# Minibinder substitutions against an Ideonella sulfotransferase family protein

The target was a sulfotransferase family 2 domain-containing protein from Ideonella.

Target sequence: MAVYSKKHNFLFLASPQTGSKAINKTLIEQLEGEQIPKADVRKNGKVVANKHHTTIKMLLNSKLLTQEEVKQAFKFVGVRNPYDLLVSRYMKLRGRFAASGEKANWAQKNEALATRVTMANEMTFPEWLKEVHSEFLSGERTFKGPMLYLEGVDHVIRFEKLQEGFDEAMQRIGVPGKIEVAQFNVTTERVDSGKKRDFREFYDASSIELVQKLYAPVIERFGYQFDQA

Starting minibinder: MSEELESVLRELASDHSDYLDAVDADGEDVLSDDEFRKNLNLILDDIVERHGVSPETTKETRDGINNGDDPEEVLDKFQ

Folding the sequences together gives this model.
């Protein structure tokens, strides 16, 4: 999903699992933001801009925005510590979609999701991490990950400091006053005996090195550290 | 809107939100609107089956999903 405002001259890109839903809602409801596209854009039967996972490249290639409109817009996107993000993904597949129950039934009928759920439940986190990145580690596919959304942006909003990052974005586009973003209160699936488990507990040396290798562009650009408290 | 339909839409919105969070797990796949619509139908089928909801109660919702309407705008009211 992307949110564009001609009036305020901004473009927000909704990167996955970075608090983007709360930001999208705020921008649409309070800042005359418009979701673009409103539906998948097709050319010759092929999707050229995806409504749910919209990038700057898709907006340009589909001609939903011009190069000049993109250049002039203040472009911003969410970012998250990749070490934390990957544990969150793993635990979500294990906890939310595991086994029989009202919610699990439809997830098991989705063949692609059922495969992901099975992998996460049958593998340790280091094994799962290696398996889901296997094509990128072998070189069969080029890994971009979060960089699909981060290329060409002017500002990032850190998931870990969502309101502060949003406030800074508003100052840069010249929006007066305070606008509250609904706090993304992540009740983690990692709660154990009433305490939140640290994502660092899931890693071994090889899995840390894997993330550092593949996610290096994000880690280096934004200073994310495995040992950061 | 009937209480039964409202209950269906709230559950559909919740499960669809969980689906969206899960499909971003690898971060590399661009899922089409067709794949999201397919999964909305799977969630709706599951709700109807589990709660014994009449097809007529959910007909307009299912027609919207299948005909390319944006059911997410309706569902956002329930999140």

All structures and effects of sequence changes described here were computed by a structure prediction model, not measured.

## Round 1: D24T

D24T weakened predicted binding relative to the starting design, which remained the incumbent. In the loop between the binder's first two helices, D24 had rested against target P16 and H53 and hydrogen-bonded to H53. Neutral, branched threonine may have fitted that spot poorly, though the variant could not be placed reliably.

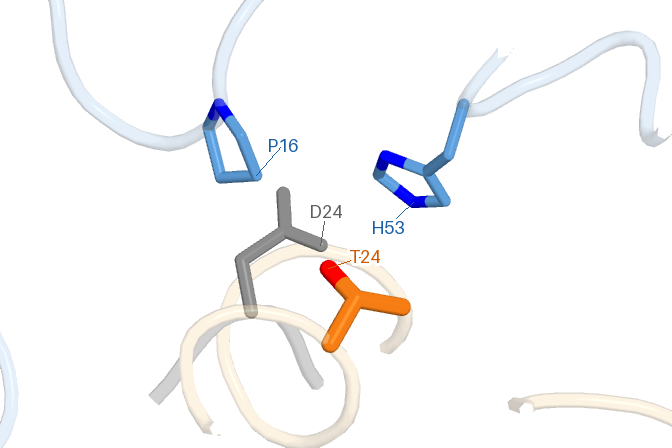
D24T beside target P16 and H53, with the old side chain gray, the new one orange and target residues blue. Here and below, any dashes link polar atoms that lie close in one sampled model; a bond that most other predictions lack is treated as absent in the text.

## Round 2: D21Y and D70Q

With D21Y and D70Q, predicted affinity fell sharply. Binder D21 in helix 1 had formed a salt bridge with target K92, as had loop residue D70 with target K51. Both substitutions removed a negative charge facing a lysine, but their effects could not be separated.

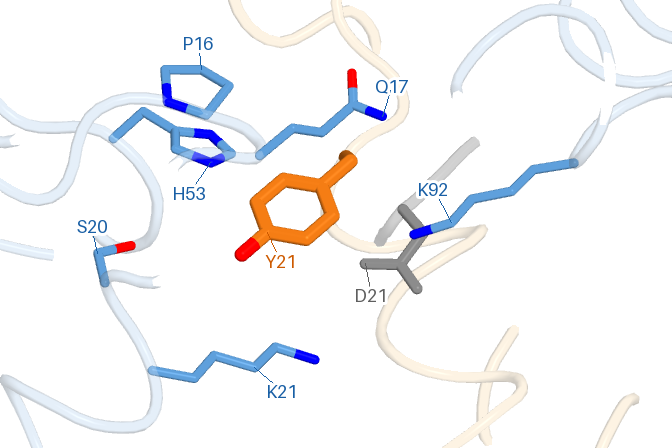
D21Y among target P16, Q17, K21, H53 and K92.

## Round 3: L20I and V23M

L20I and V23M, both in helix 1, made predicted binding much stronger, and this variant became the incumbent. L20 had only grazed target H52, and I20 made no consistent contact. M23 kept valine's backbone hydrogen bond to target R116 and added packing against L113 and R116, while binder S17 gained a hydrogen bond to target K21. Methionine's longer nonpolar reach plausibly helped, although neither substitution was tested alone.

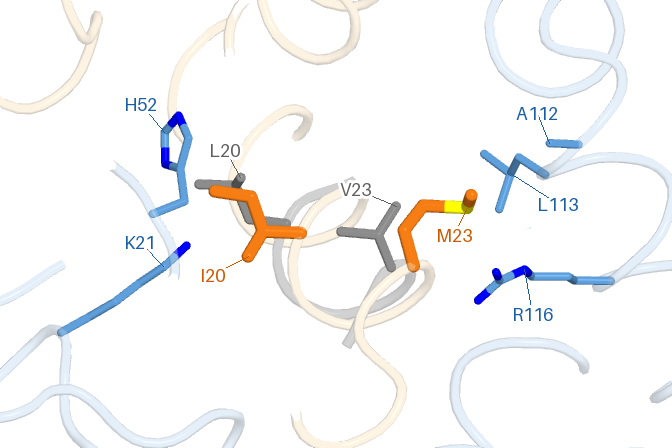
L20I and V23M with target K21, H52, A112, L113 and R116.

## Round 4: D29G

D29G was heavily disfavored by the calculation. Binder loop residue D29 had paired with target R141. Glycine cannot form that salt bridge and also loosens the backbone, and either effect could explain why no dependable arrangement emerged.

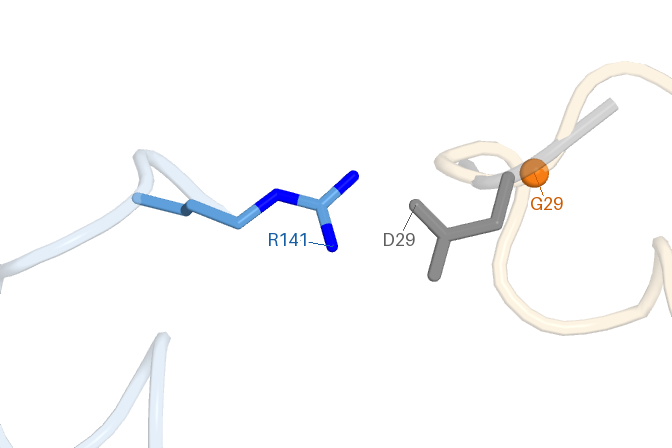
D29G opposite target R141.

## Round 5: D18Q and V30Q

D18Q with V30Q left the design far less likely to bind, by the model. D18 in helix 1 had formed salt bridges with target K92 and R96 and lain against R96 and F97, while V30 in the loop had touched target N50 and H53. Lost charge, lost nonpolar packing or both may have been responsible.

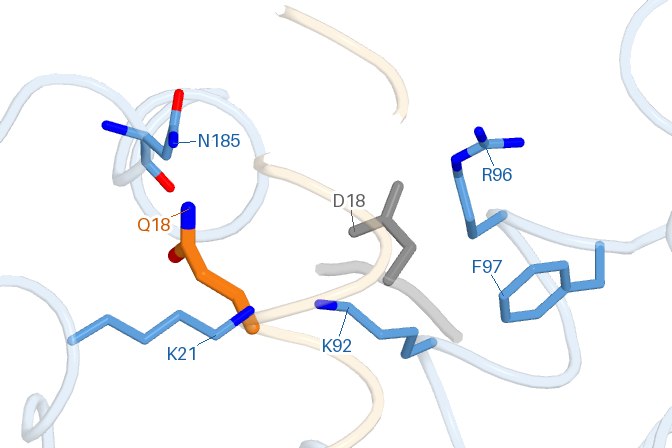
D18Q laid onto the incumbent's pose, near target K92, R96 and F97.

## Round 6: F36Y

F36Y left predicted affinity essentially unchanged and was not kept. F36 in helix 2 had leaned on target H52, whereas tyrosine found no lasting partner, suggesting that this contact contributed little.

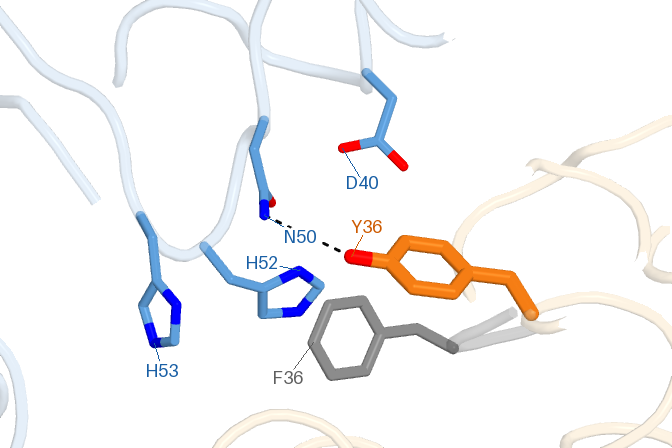
F36Y near target D40, N50, H52 and H53.

## Round 7: D21S

D21S was predicted to weaken binding greatly. Binder D21 had sat against target Q17 and formed a salt bridge with K92. Small serine now fared poorly without any accompanying substitution, pointing to the missing charge as a likely cause.

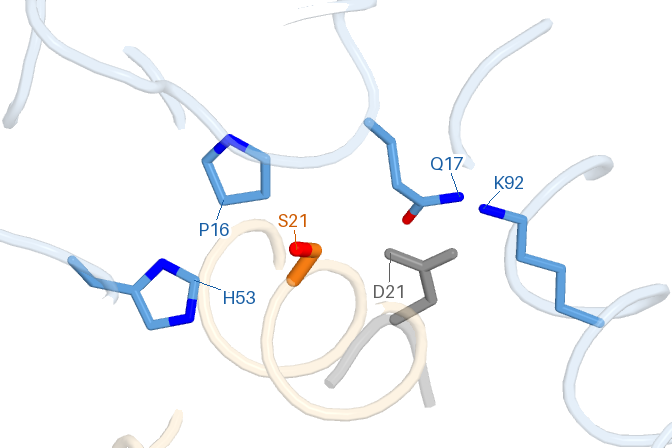
D21S with target P16, Q17, H53 and K92.

## Round 8: A25G and D29G

Combining A25G and D29G produced a large fall in predicted affinity. The binder's loop gave up the methyl group of A25, which had touched target R89, and the carboxylate that had paired with target R141. D29G was already costly alone, so the effect of A25G remained unclear.

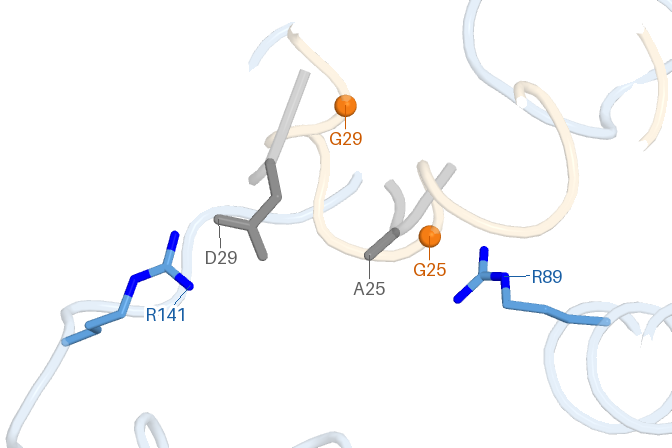
A25G and D29G beside target R89 and R141.

## Round 9: A25Q and I43Y

The pair A25Q and I43Y was strongly disfavored by the calculation. Binder A25 had nestled against target R89, and I43 in helix 2 against target W106. The larger replacements may have crowded these sites, but the modelled complex was too uncertain to tell.

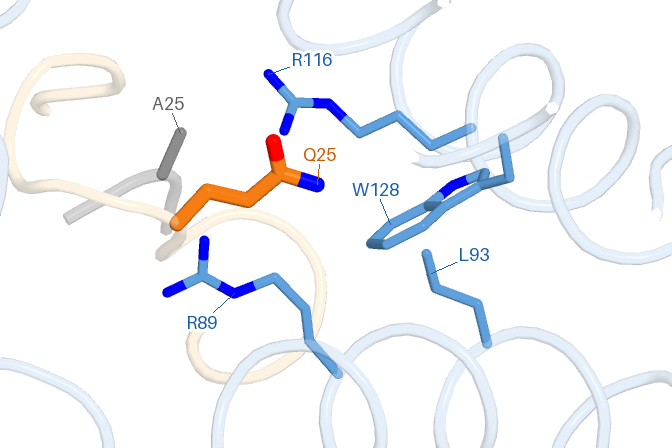
A25Q among target R89, L93, R116 and W128.

## Round 10: D24L and D34L

With D24L and D34L, predicted binding was far weaker. Binder D24 had contacted target P16 and H53, and D34 in helix 2 had formed a salt bridge with target R42. Leucine's side chain offers neither charge nor hydrogen bonds, which could have mattered at either site.

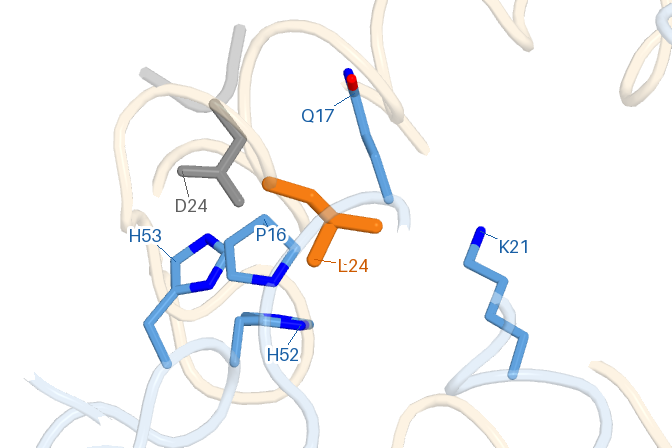
D24L overlaid on the incumbent's pose, with target P16, Q17, H52 and H53.

## Round 11: D46N

D46N raised predicted affinity and joined L20I and V23M in the incumbent. Like the aspartate before it, N46 in helix 2 lay against target W106, but it also hydrogen-bonded to the backbone of target E102. An amide can donate a hydrogen bond where a carboxylate cannot, and removing negative charge near a glutamate probably helped too.

Along helix 1, D15 gained packing against target K103 and D18 a salt bridge to it, while they lost their salt bridges to target R96 and K92, respectively. Binder E11 also came close to the similarly charged E102.

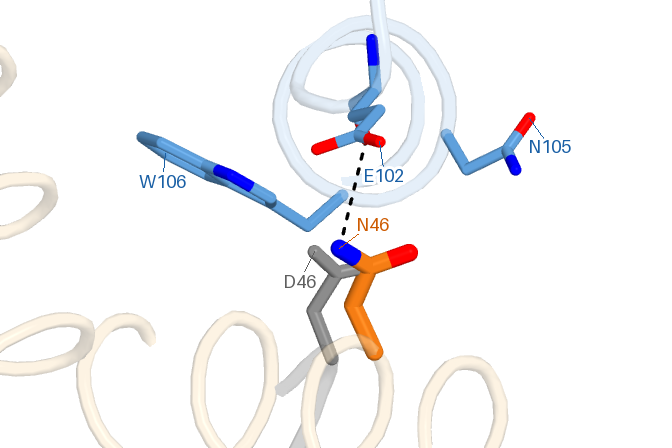
D46N beside target E102, N105 and W106.

## Round 12: M23Q

M23Q made the design much less likely to bind, by the model. Binder M23 had fitted against target A112, L113 and R116, with a backbone hydrogen bond to R116. Glutamine has similar length but a polar tip, suggesting that this patch needed nonpolar character as well as reach.

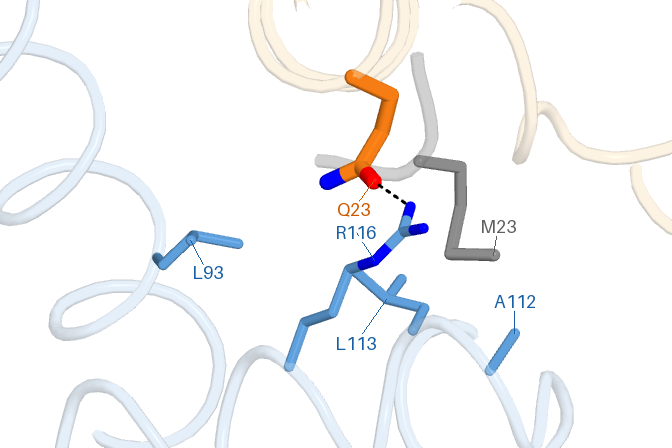
M23Q facing target L93, A112, L113 and R116.

## Round 13: L42R

L42R lowered predicted affinity steeply. L42 in helix 2 had rested on target K109 and N110. Arginine kept those contacts and also reached W106, while binder D24 lost its backbone hydrogen bond to target H53. Placing positive charge beside K109 may have outweighed the extra packing.

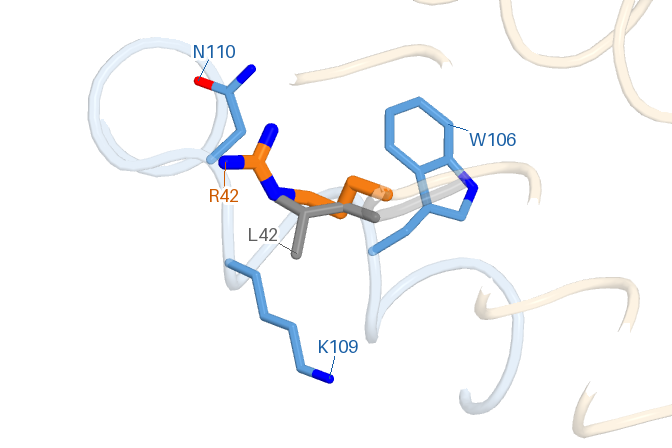
L42R with target W106, K109 and N110.

## Round 14: D24T and R50E

Together, D24T and R50E were predicted to weaken binding severely. Binder D24 had held target H53 through packing and through backbone and side-chain hydrogen bonds, and R50 in helix 2 had formed a salt bridge with target E102. Glutamate would be expected to repel E102, but D24T had been disfavored before, so their shares were unknown.

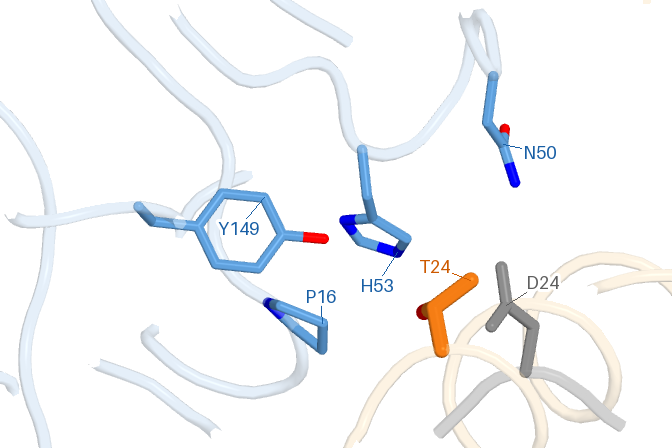
D24T near target P16, N50, H53 and Y149.

## Round 15: D26L

D26L gave much weaker predicted binding, with no reliable placement on the target. Binder loop residue D26 had formed a salt bridge with target R89, and leucine presumably left that arginine without its partner.

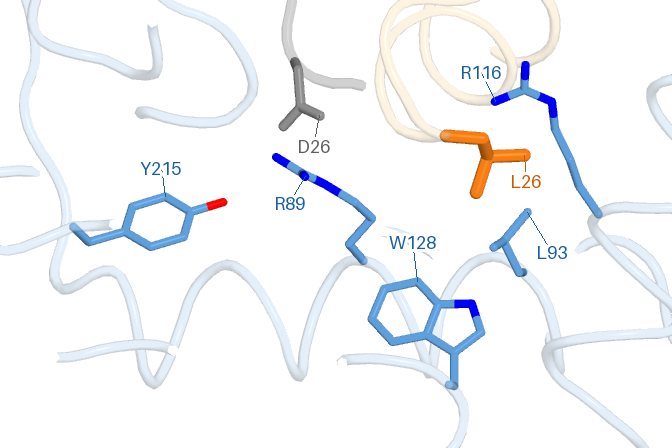
D26L laid onto the incumbent's pose, among target R89, L93, R116 and Y215.

## Round 16: D21N

After D21N, predicted affinity fell a long way. In this incumbent, D21 had formed salt bridges with target K21 and R96, whereas N21 merely brushed K92. The binder shifted, losing the hydrogen bonds from its S17 to target K21 and from its D24 to target H53. Since asparagine nearly matches aspartate in shape, charge was the likeliest explanation, consistent with the serine and tyrosine variants.

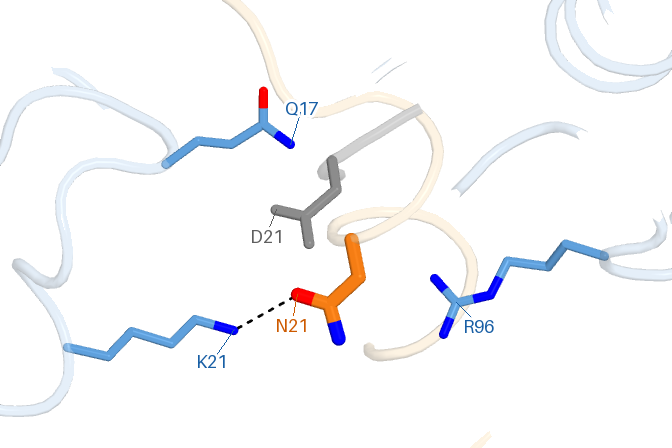
D21N beside target Q17, K21 and R96.

## Round 17: D18Y

D18Y was disfavored by a wide margin in the calculation. Tyrosine preserved the packing against target R96 and F97 but lost the salt bridges to R96 and K103. Binder D24, D26 and D33 gained contacts, while D24 and A25 lost backbone hydrogen bonds to target H53 and R89. Packing apparently could not replace the charge.

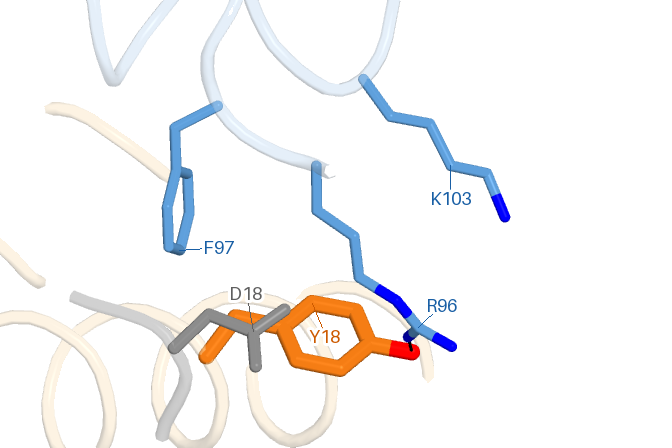
D18Y with target R96, F97 and K103.

## Round 18: Y19F and N39Y

Y19F with N39Y greatly weakened predicted binding. Y19 in helix 1 and N39 in helix 2 had both touched target W106, and N39 had hydrogen-bonded to target N110. The missing hydroxyl at position 19 or the bulky ring at 39 could have been responsible, and no trustworthy structure emerged to distinguish them.

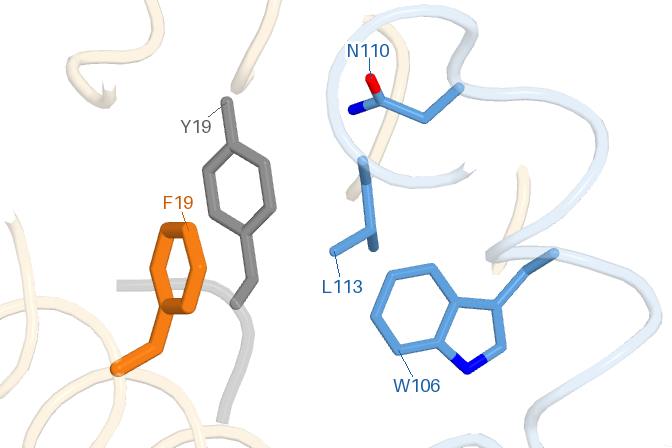
Y19F overlaid on the incumbent's pose, near target W106, N110 and L113.

## The final design: L20I, V23M and D46N

The best design carried L20I, V23M and D46N. Its interface was modelled with confidence, and its predicted binding was far stronger than the starting design's.

Final sequence: MSEELESVLRELASDHSDYIDAMDADGEDVLSDDEFRKNLNLILDNIVERHGVSPETTKETRDGINNGDDPEEVLDKFQ

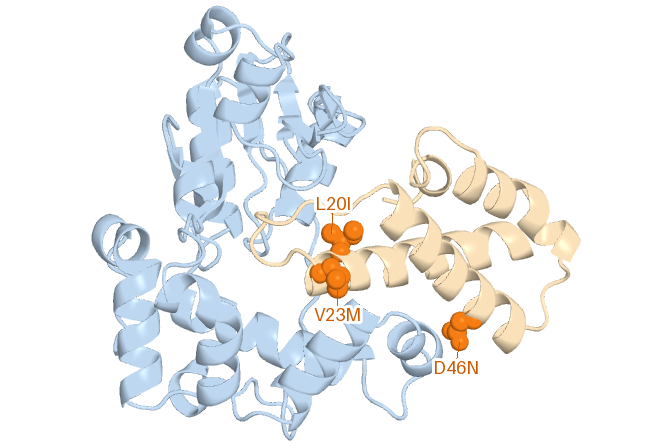
The final complex, with the target pale blue, the binder pale orange and the side chains from L20I, V23M and D46N as orange spheres.

## What this target wants from a binder

The predictions favored acidic side chains along helix 1 and the following loop, facing a basic target surface. In the final complex, binder D18 paired with target R96 and K103, D21 with K21 and R96, D26 with R89, and D29 with R141. Replacing any of these alone was very costly. Aspartate was also preferred at binder position 24, beside target H53.

Elsewhere, the predictions favored a long nonpolar side chain at binder position 23, against target A112, L113 and R116, and a neutral hydrogen-bond donor at 46, toward the backbone of target E102. Binder Y19, N39 and I43 surrounded target W106, and binder R50 paired with E102, although these were only ever changed alongside other positions.

The changes to avoid, by these calculations, were neutralizing the key aspartates, making position 23 polar, and putting arginine at position 42 beside target K109.